Client: The target is a bacterial glutaredoxin domain-containing protein: MNIKIFTAPHCVYCRMTKRFLDMHKVRYEEINVMESKKGYEEMVKKSHQSGVPVVEVGEHIFVGFHTTELAKALGINRSLVEKIKAKIKRKHKD

The starting nanobody, numbered sequentially, is: QVQLVESGGGLVQAGDSLRLSCAASGLISRINSIGWFRQAPGREREFVASILVSTGSTYGTDSVKGRFAISRDNAKNTMYLQMNSLKPEDTAVYYCAALVDEDSTWYRFYWGQGTQVTVSS

Predicted complex (target, then binder):
Amino acid sequence: MNIKIFTAPHCVYCRMTKRFLDMHKVRYEEINVMESKKGYEEMVKKSHQSGVPVVEVGEHIFVGFHTTELAKALGINRSLVEKIKAKIKRKHKD
Amino acid sequence: QVQLVESGGGLVQAGDSLRLSCAASGLISRINSIGWFRQAPGREREFVASILVSTGSTYGTDSVKGRFAISRDNAKNTMYLQMNSLKPEDTAVYYCAALVDEDSTWYRFYWGQGTQVTVSS
């Protein structure tokens, strides 16, 4: 699954988004839109706006720091729910 | 929205000094940071210096360290780039840019039109 994040220097929301992806071991391509004019134009075309961060997950575009929606698209929260359910079942069985 | 207007560019000799100004107007209370970038002919745009509005902390790239200083006049909503000991390799169009906090989840970029700095040997 190809994932891109469009970022800029001094962007705290960009750093928070990257940390979220890194914590969940998600691989992604980072495009610094201040150092790549083509990258900036791609971001604007795909997201219909000129702000950062922008995350592309397949055909889906996420604008801003929104970990709940991003996690759902990446399937991250289901793994945690499954681990909690398994722990509860073991406790009650014994 | 934010508007940025640069001024102070020109033609100077190596070793000279020059001060660039960037006047900000519009929703300036939401500016997170403001800074300078430059683009020499045939090269990618590169970061020069910036100031974080909340703390006044400044940062500059290594190639200009000790020669350029960024400052801000809050009363005039104006940022300055003092450029000393100019070199021919400092020749570029200098752009002012601001990151503006739109809704606490993302920043919008605003750019000035650019001002030309030419340093002859």
């Amino acid at each position: 699954m190809n994932i891109k994040i469009f970022t800029a220097p001094h962007c705290v929301y960009c750093r928070m988004t990257k940390r979220f992806l890194d914590m969940h071991k998600v691989r992604y391509e980072e495009i610094n839109v201040m150092e790549s004019k083509k990258g900036y134009e791609e971001m604007v075309k795909k997201s219909h706006q000129s702000g950062v961060p922008v995350v592309e997950v397949g055909e889906h575009i996420f604008v801003g720091f929104h970990t709940t929606e991003l996690a759902k698209a990446l399937g991250i929260n289901r793994s945690l729910v499954e681990k909690i359910k398994a722990k509860i079942k073991r406790k009650h069985k014994d | 929205q934010v508007q940025l207007v640069e001024s102070g560019g020109g033609l100077v000799q190596a070793g000279d000094s020059l001060r660039l100004s960037c006047a900000a107007s519009g929703l300036i209370s939401r500016i997170n940071s403001i800074g300078w970038f430059r683009q020499a002919p045939g090269r990618e745009r590169e970061f020069v210096a910036s100031i974080l509005v909340s703390t006044g902390s400044t940062y500059g790239t290594d190639s200009v360290k000790g020669r350029f200083a960024i400052s801000r006049d809050n009363a005039k909503n104006t940022m300055y780039l003092q450029m000393n000991s100019l070199k021919p390799e400092d020749t570029a169009v200098y752009y002012c840019a601001a990151l503006v906090d739109e809704d606490s989840t993302w920043y919008r970029f605003y750019w000035g039109q650019g001002t030309q700095v030419t340093v002859s040997s």

Consultant: All structures and binding effects discussed here are computed, not measured.

Client: What does S33A/L99F/D101Q/T105Y do? The binder's Ser33 and Leu99 graze target His10 and Pro9, respectively. Its Asp101 hydrogen-bonds to target Tyr13, and Thr105 pairs backbones with target Phe65 while touching His66.

Consultant: Predicted affinity falls sharply. The candidate has no reliable modelled placement, and no single replacement can be blamed.

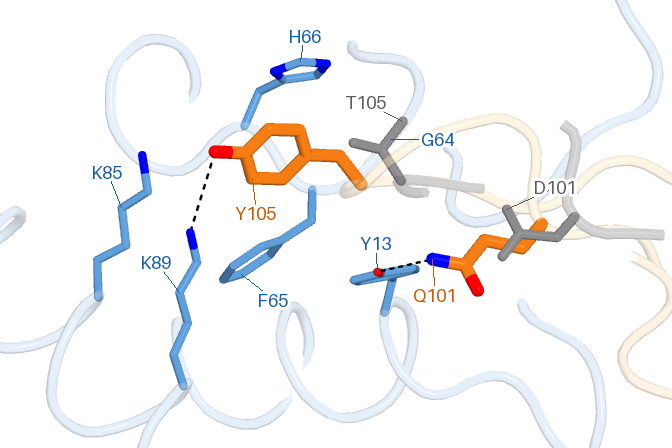
T105Y and D101Q near target Tyr13, Phe65 and His66, with old side chains gray, new ones orange and target residues blue. Throughout, dashed lines are the polar contacts of just the one model drawn; the text follows the consensus of the predictions, so the two can differ.

Client: And N32P/S50F/D101E/F109K? Binder Asn32 and Ser50 hydrogen-bond to target His10, Asp101 holds target Tyr13, and Phe109 lies against target Ala8, Val33, Met34 and Val52.

Consultant: This is predicted to be very harmful, and the binding geometry becomes uncertain. Burying lysine in a greasy patch could be costly, as could losing hydrogen bonds to His10.

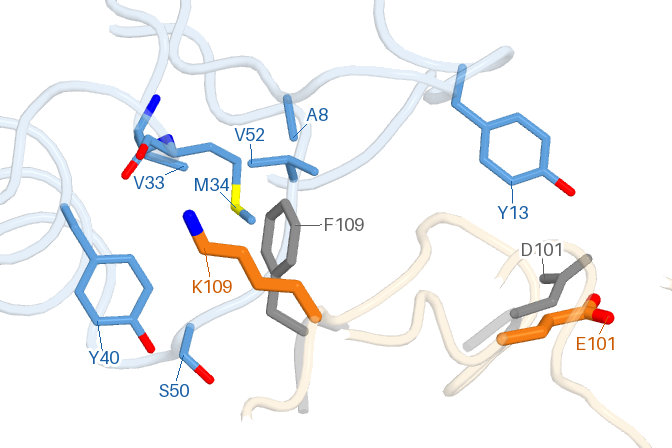
F109K and D101E, overlaid on the earlier pose, near target Tyr13, Met34 and Val52.

Client: Consider S33Y/D101I/Y107F/R108Q. Besides binder positions 33 and 101, this alters Tyr107, which covers target Cys11, Val12 and Tyr13 and pairs backbones with Val52, and Arg108, which brushes target Ser50 and Gly51.

Consultant: Predicted affinity drops steeply, with no dependable pose. Isoleucine cannot make Asp101's side-chain hydrogen bond, though that is only one possible cause.

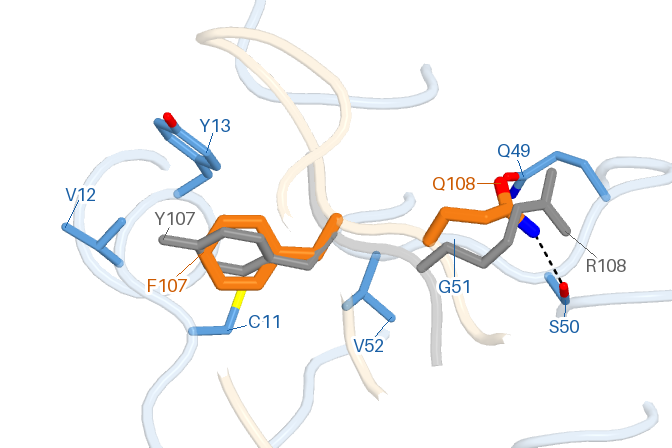
Y107F and R108Q near target Cys11, Val12, Tyr13 and Ser50.

Client: What about S104N? In the binder's CDR3 loop, Ser104 hydrogen-bonds through its backbone to target Tyr13.

Consultant: It is predicted to be helpful and becomes the working design. Asn104 makes the same bond, so contacts don't explain the gain. Asparagine may suit the loop's local shape.

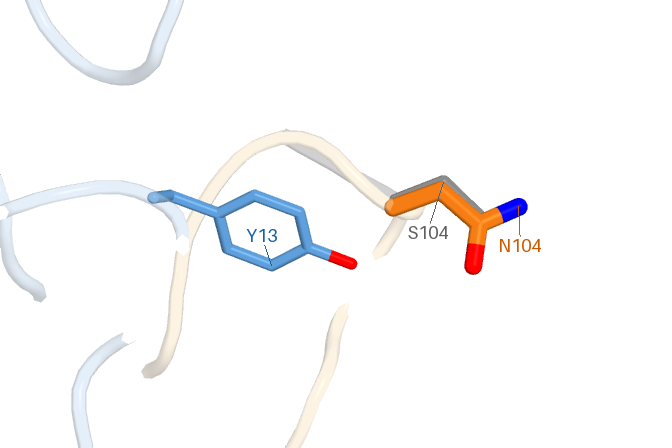
S104N beside target Tyr13.

Client: Next is Y59S. Tyr59, in the binder's CDR2, rests on target Pro9 and hydrogen-bonds to Glu35.

Consultant: Predicted affinity falls. Ser59 gains a hydrogen bond to target His10 but loses both old contacts, and binder Leu99 leaves target Met34. Serine is probably too short to cover the proline and reach the glutamate.

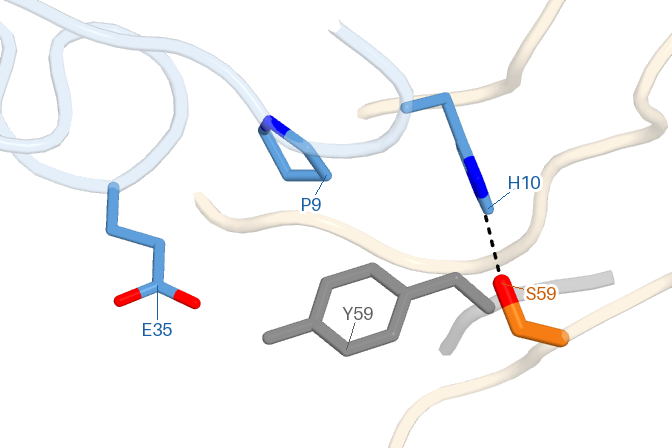
Y59S near target Pro9, His10 and Glu35.

Client: How does S50Q/W106Y/Y107F/F109W fare? Binder Ser50 bonds to target His10, Trp106 lies over target Gly51, Val63 and Gly64, and Tyr107 covers target Cys11 through Tyr13. Phe109 now touches target Val33, Met34, Tyr40 and Val52, and pairs backbones with the target's Ser50.

Consultant: The set is predicted to be harmful, leaving the pose in doubt. Resizing three aromatic side chains together may spoil their fit.

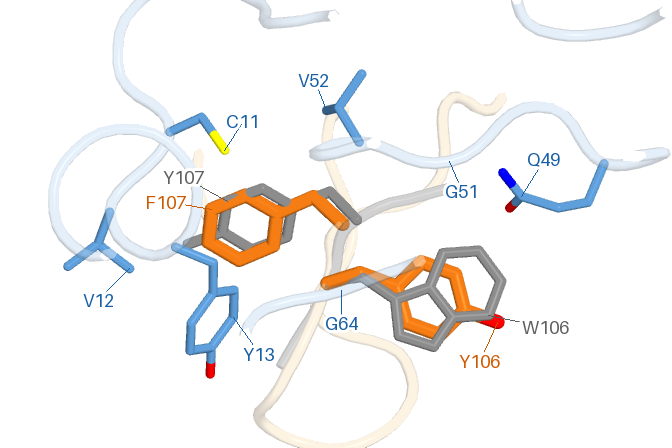
Y107F and W106Y near target Cys11, Tyr13, Gly51 and Gly64.

Client: And Y107W alone, replacing the binder ring on target Cys11, Val12 and Tyr13?

Consultant: There is a large fall in predicted affinity, and no trustworthy pose. Tryptophan's double ring may be too bulky to fit while the backbone stays paired with target Val52.

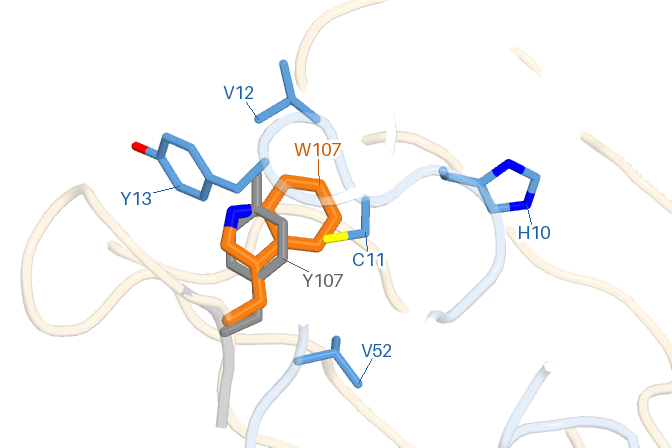
Y107W near target Cys11, Val12, Tyr13 and Val52.

Client: Take N32D/S57T/Y59N/L99V. Binder Asn32 bonds to the backbone of target His10, which Ser57 skims. Tyr59 meets target Pro9 and Glu35, and Leu99 touches target Met34.

Consultant: That is predicted to be strongly harmful, and the complex cannot be placed with confidence. Shortening binder positions 59 and 99 could leave gaps, while aspartate lacks asparagine's side-chain hydrogen-bond donor.

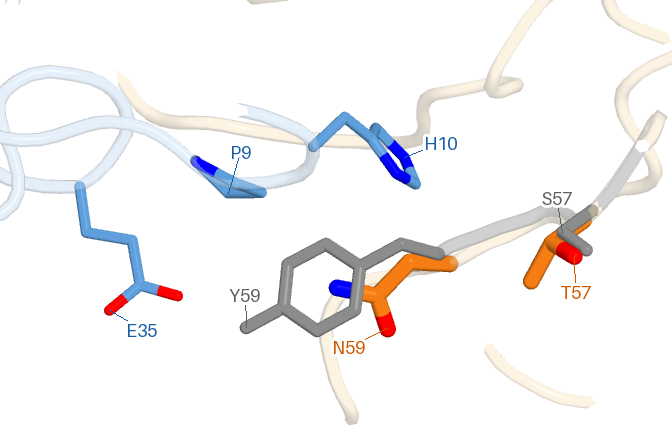
Y59N and S57T, overlaid on the earlier pose, near target Pro9, His10 and Glu35.

Client: What of N104H, where binder Asn104 has its backbone bond to target Tyr13?

Consultant: It is predicted to be harmless but offers no clear gain, so Asn104 stays. His104 keeps the bond, which plausibly needs no particular side chain.

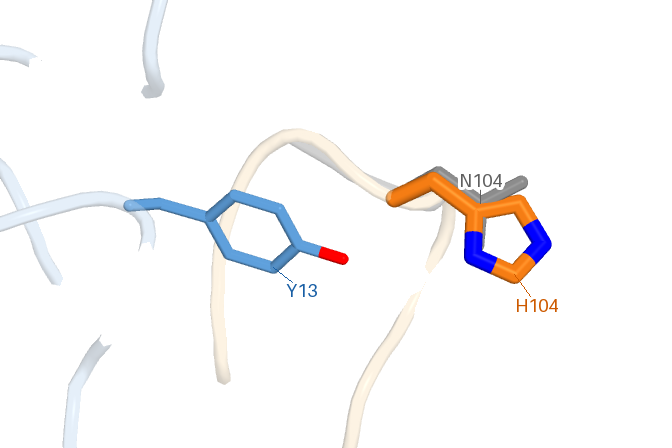
N104H beside target Tyr13.

Client: Then N32Q? Asn32, in the binder's CDR1, hydrogen-bonds to the backbone of target His10.

Consultant: Predicted affinity goes down, and the pose is uncertain. Glutamine offers the same amide one carbon farther out, suggesting that reach matters here.

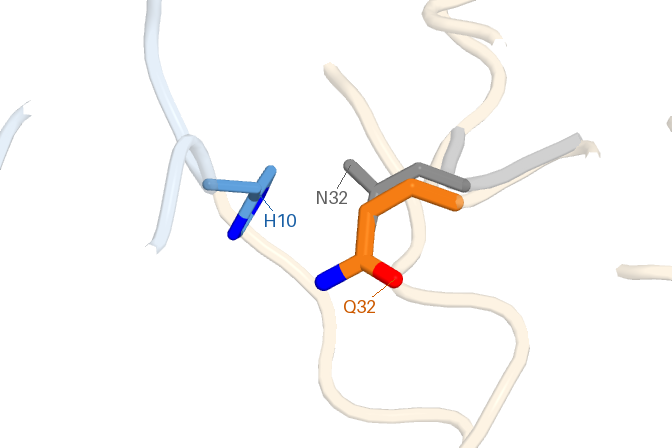
N32Q beside target His10.

Client: How about Y59W, at the binder tyrosine spanning target Pro9 and Glu35?

Consultant: Predicted affinity is essentially unchanged, and the working design keeps tyrosine. Trp59 lies against both residues and still hydrogen-bonds to Glu35, though binder Phe109 loses target Val52. Unlike serine, either aromatic residue seems able to combine a broad face with a donor that reaches.

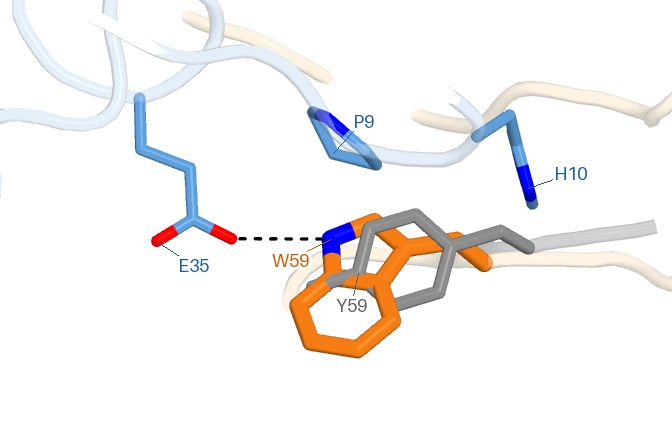
Y59W near target Pro9, His10 and Glu35.

Client: And T105K? Binder Thr105 pairs backbones with target Phe65 and leans on His66.

Consultant: This replacement is predicted to be severely harmful, with no settled pose. Threonine's branched side chain favors an extended backbone, so it may support the pairing better than long, charged lysine.

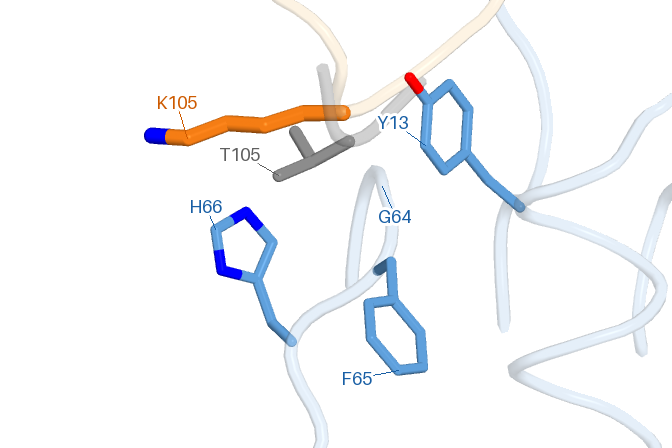
T105K near target Gly64, Phe65 and His66.

Client: What happens with N104I, again at the binder's backbone bond to target Tyr13?

Consultant: Predicted affinity declines, and the placement becomes unreliable. Isoleucine branches next to the backbone, unlike serine, asparagine and histidine, and may resist the shape this loop needs.

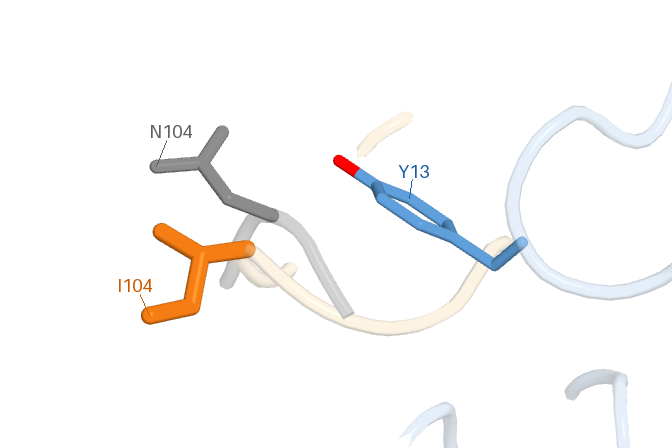
N104I beside target Tyr13.

Client: Now Y107I. Binder Tyr107 covers target Cys11, Val12 and Tyr13 and pairs with Val52.

Consultant: It is predicted to be harmful. Ile107 keeps the pairing and touches target Cys11, Tyr13 and Val52, but loses Val12. Binder Asn32 and Ser33 also let go of target His10, while Tyr59 gains contact with it. Given the tryptophan result, a single flat ring probably fits best.

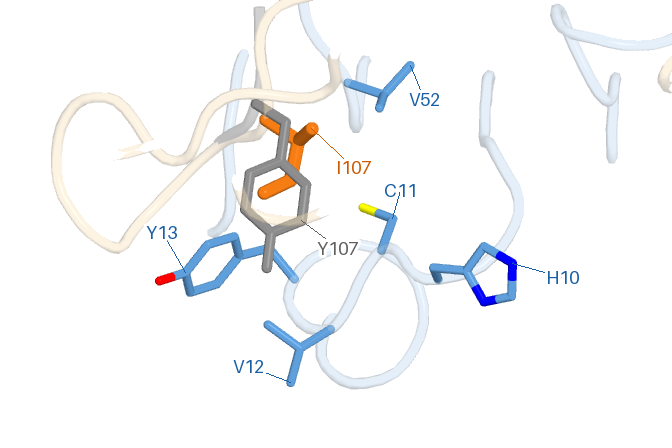
Y107I near target His10, Cys11, Val12, Tyr13 and Val52.

Client: What about S50K/D101Y/N104S/T105S? Binder Ser50 bonds to target His10, Asp101 and Asn104 to target Tyr13, and Thr105 to target Phe65.

Consultant: Predicted affinity plunges, and no credible pose emerges. The candidate undoes the earlier gain at binder position 104 and puts bulky residues in place of two small hydrogen-bonding ones; any of these could contribute.

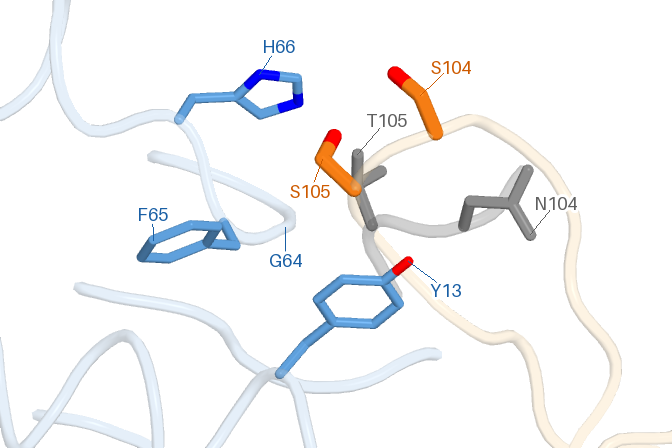
T105S and N104S near target Tyr13, Phe65 and His66.

Client: And L52S? Leu52, in the binder's CDR2, sits against target His10.

Consultant: Predicted affinity rises substantially, making this the working design. Ser52 still touches His10, binder Tyr59 settles against target Glu35, and binder Phe109 loses target Val52. A small polar residue may relieve crowding around the histidine, although these modest contact changes don't fully explain the gain.

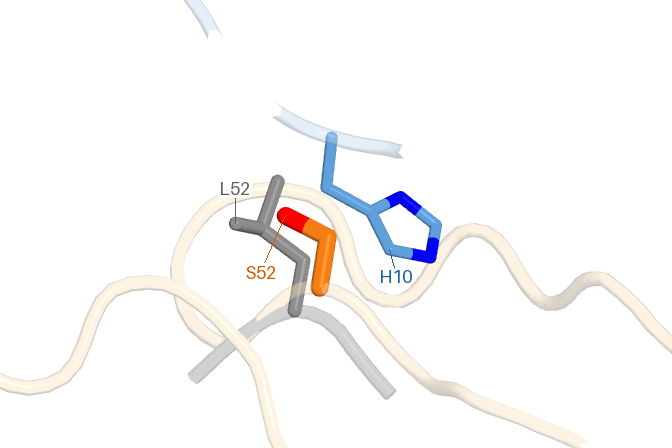
L52S beside target His10.

Client: Consider I28V/E102Q/N104G/Y107F. Binder Ile28 and Glu102 have no lasting target contacts. Asn104 bonds to target Tyr13, and Tyr107 covers target Cys11 through Tyr13 and pairs with Val52.

Consultant: Together they are predicted to be helpful, and all four enter the working design. Gly104 and Phe107 preserve the old contacts, while Val28 and Gln102 make no steady ones, so the cause is unclear. Glycine may ease the loop's bend, and phenylalanine keeps the single ring, but neither can be credited alone.

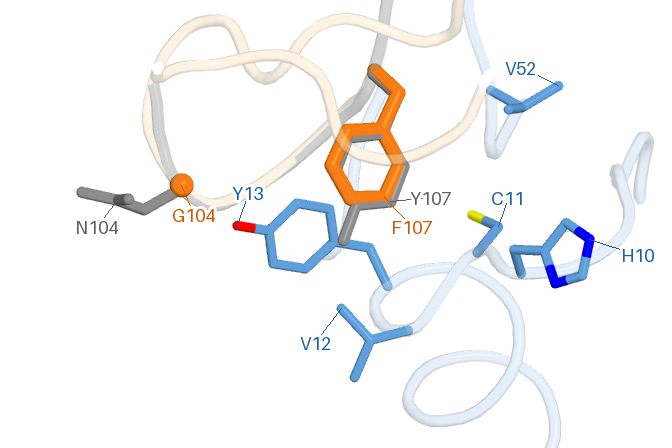
Y107F and N104G near target Cys11, Val12, Tyr13 and Val52.

Client: How does I51V/S57A/F107Y/F109Y do? Binder Ile51 and Ser57 graze target His10, and Phe107 covers target Cys11 through Tyr13. Phe109 touches target Val33, Met34 and Tyr40 and pairs backbones with the target's Ser50.

Consultant: Predicted affinity falls a long way. Val51 and Ala57 still graze His10, but Tyr107 loses Val12 and Tyr109 keeps only Met34. Binder Leu99 also loses target Met34, and binder Trp111 loses its contact and hydrogen bond with target Tyr40. An added hydroxyl at 109 may disrupt this hydrophobic cluster, though that replacement isn't isolated.

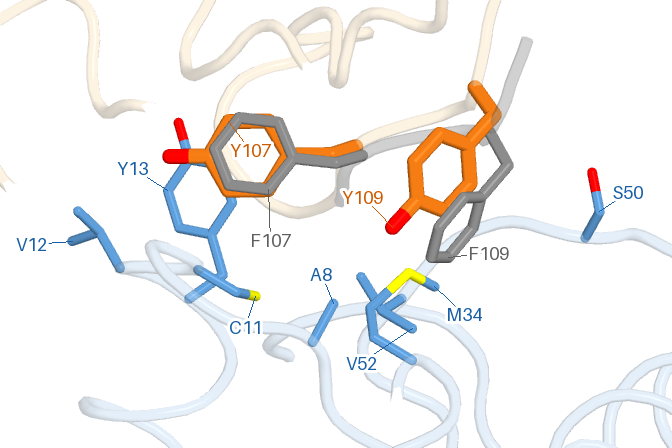
F107Y and F109Y near target Val12, Tyr13, Met34 and Ser50.

Client: And S50T/S52H/Y59W/R108Y? Binder Ser50 bonds to target His10, Ser52 touches it, Tyr59 holds target Pro9 and Glu35, and Arg108 brushes target Ser50 and Gly51.

Consultant: This candidate is predicted to be very harmful. Binder Thr50 trades the His10 bond for contact with target Met34. His52 still touches His10, Trp59 keeps the tyrosine's contacts, and Tyr108 rests on target Ser50. Since Y59W was predicted to be harmless earlier, the lost bond and renewed bulk at binder position 52 are likelier causes.

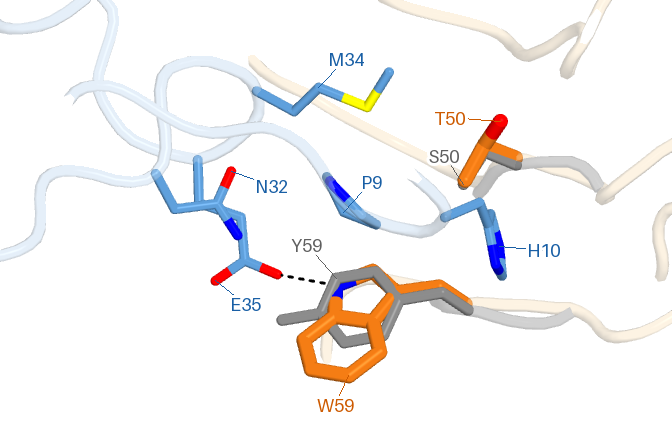
Y59W and S50T near target Pro9, His10, Met34 and Glu35.

Client: Which design comes out best overall?

Consultant: The one carrying I28V/L52S/E102Q/S104G/Y107F, with a confidently modelled interface and predicted affinity far above the start: QVQLVESGGGLVQAGDSLRLSCAASGLVSRINSIGWFRQAPGREREFVASISVSTGSTYGTDSVKGRFAISRDNAKNTMYLQMNSLKPEDTAVYYCAALVDQDGTWFRFYWGQGTQVTVSS

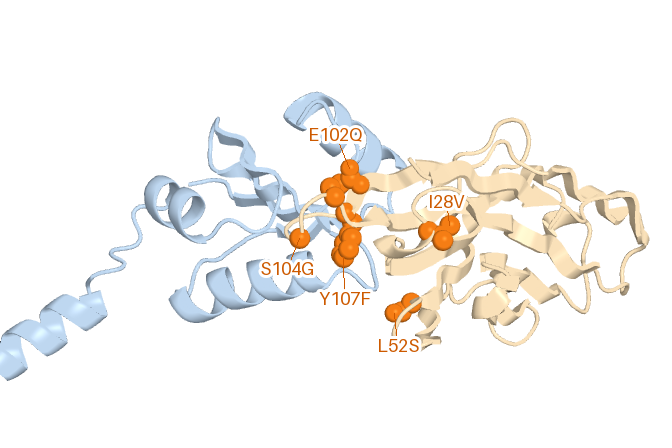
The whole final complex, with the target pale blue, the binder pale orange and side chains that differ from the start as orange spheres.

Client: What does this target want from a binder?

Consultant: The predictions favor a CDR3 that pairs backbones with target Phe65, Val52 and Ser50, through binder Thr105, Phe107 and Phe109. They favor a single aromatic ring at binder position 107, over target Cys11 through Tyr13, and phenylalanine at 109, against target Val33, Met34 and Tyr40. Binder Asp101 and the backbone at 104 hold target Tyr13, with asparagine, histidine or possibly glycine suiting 104.

Around target His10, they favor small polar residues: binder Asn32, Ser50 and especially Ser52. Binder position 59 suits an aromatic hydrogen-bond donor spanning target Pro9 and Glu35. Binder Trp106 covers target Gly51, Val63 and Gly64; Phe37, Phe47 and Leu99 surround target Met34; and Trp111 holds target Tyr40. Those contacts, like binder Asp101, Ser50 and Phe109, were never probed by a single replacement.

The predictions argue against tryptophan or isoleucine at binder position 107, lysine at 105, isoleucine at 104, serine at 59, glutamine at 32 and bulk at 52.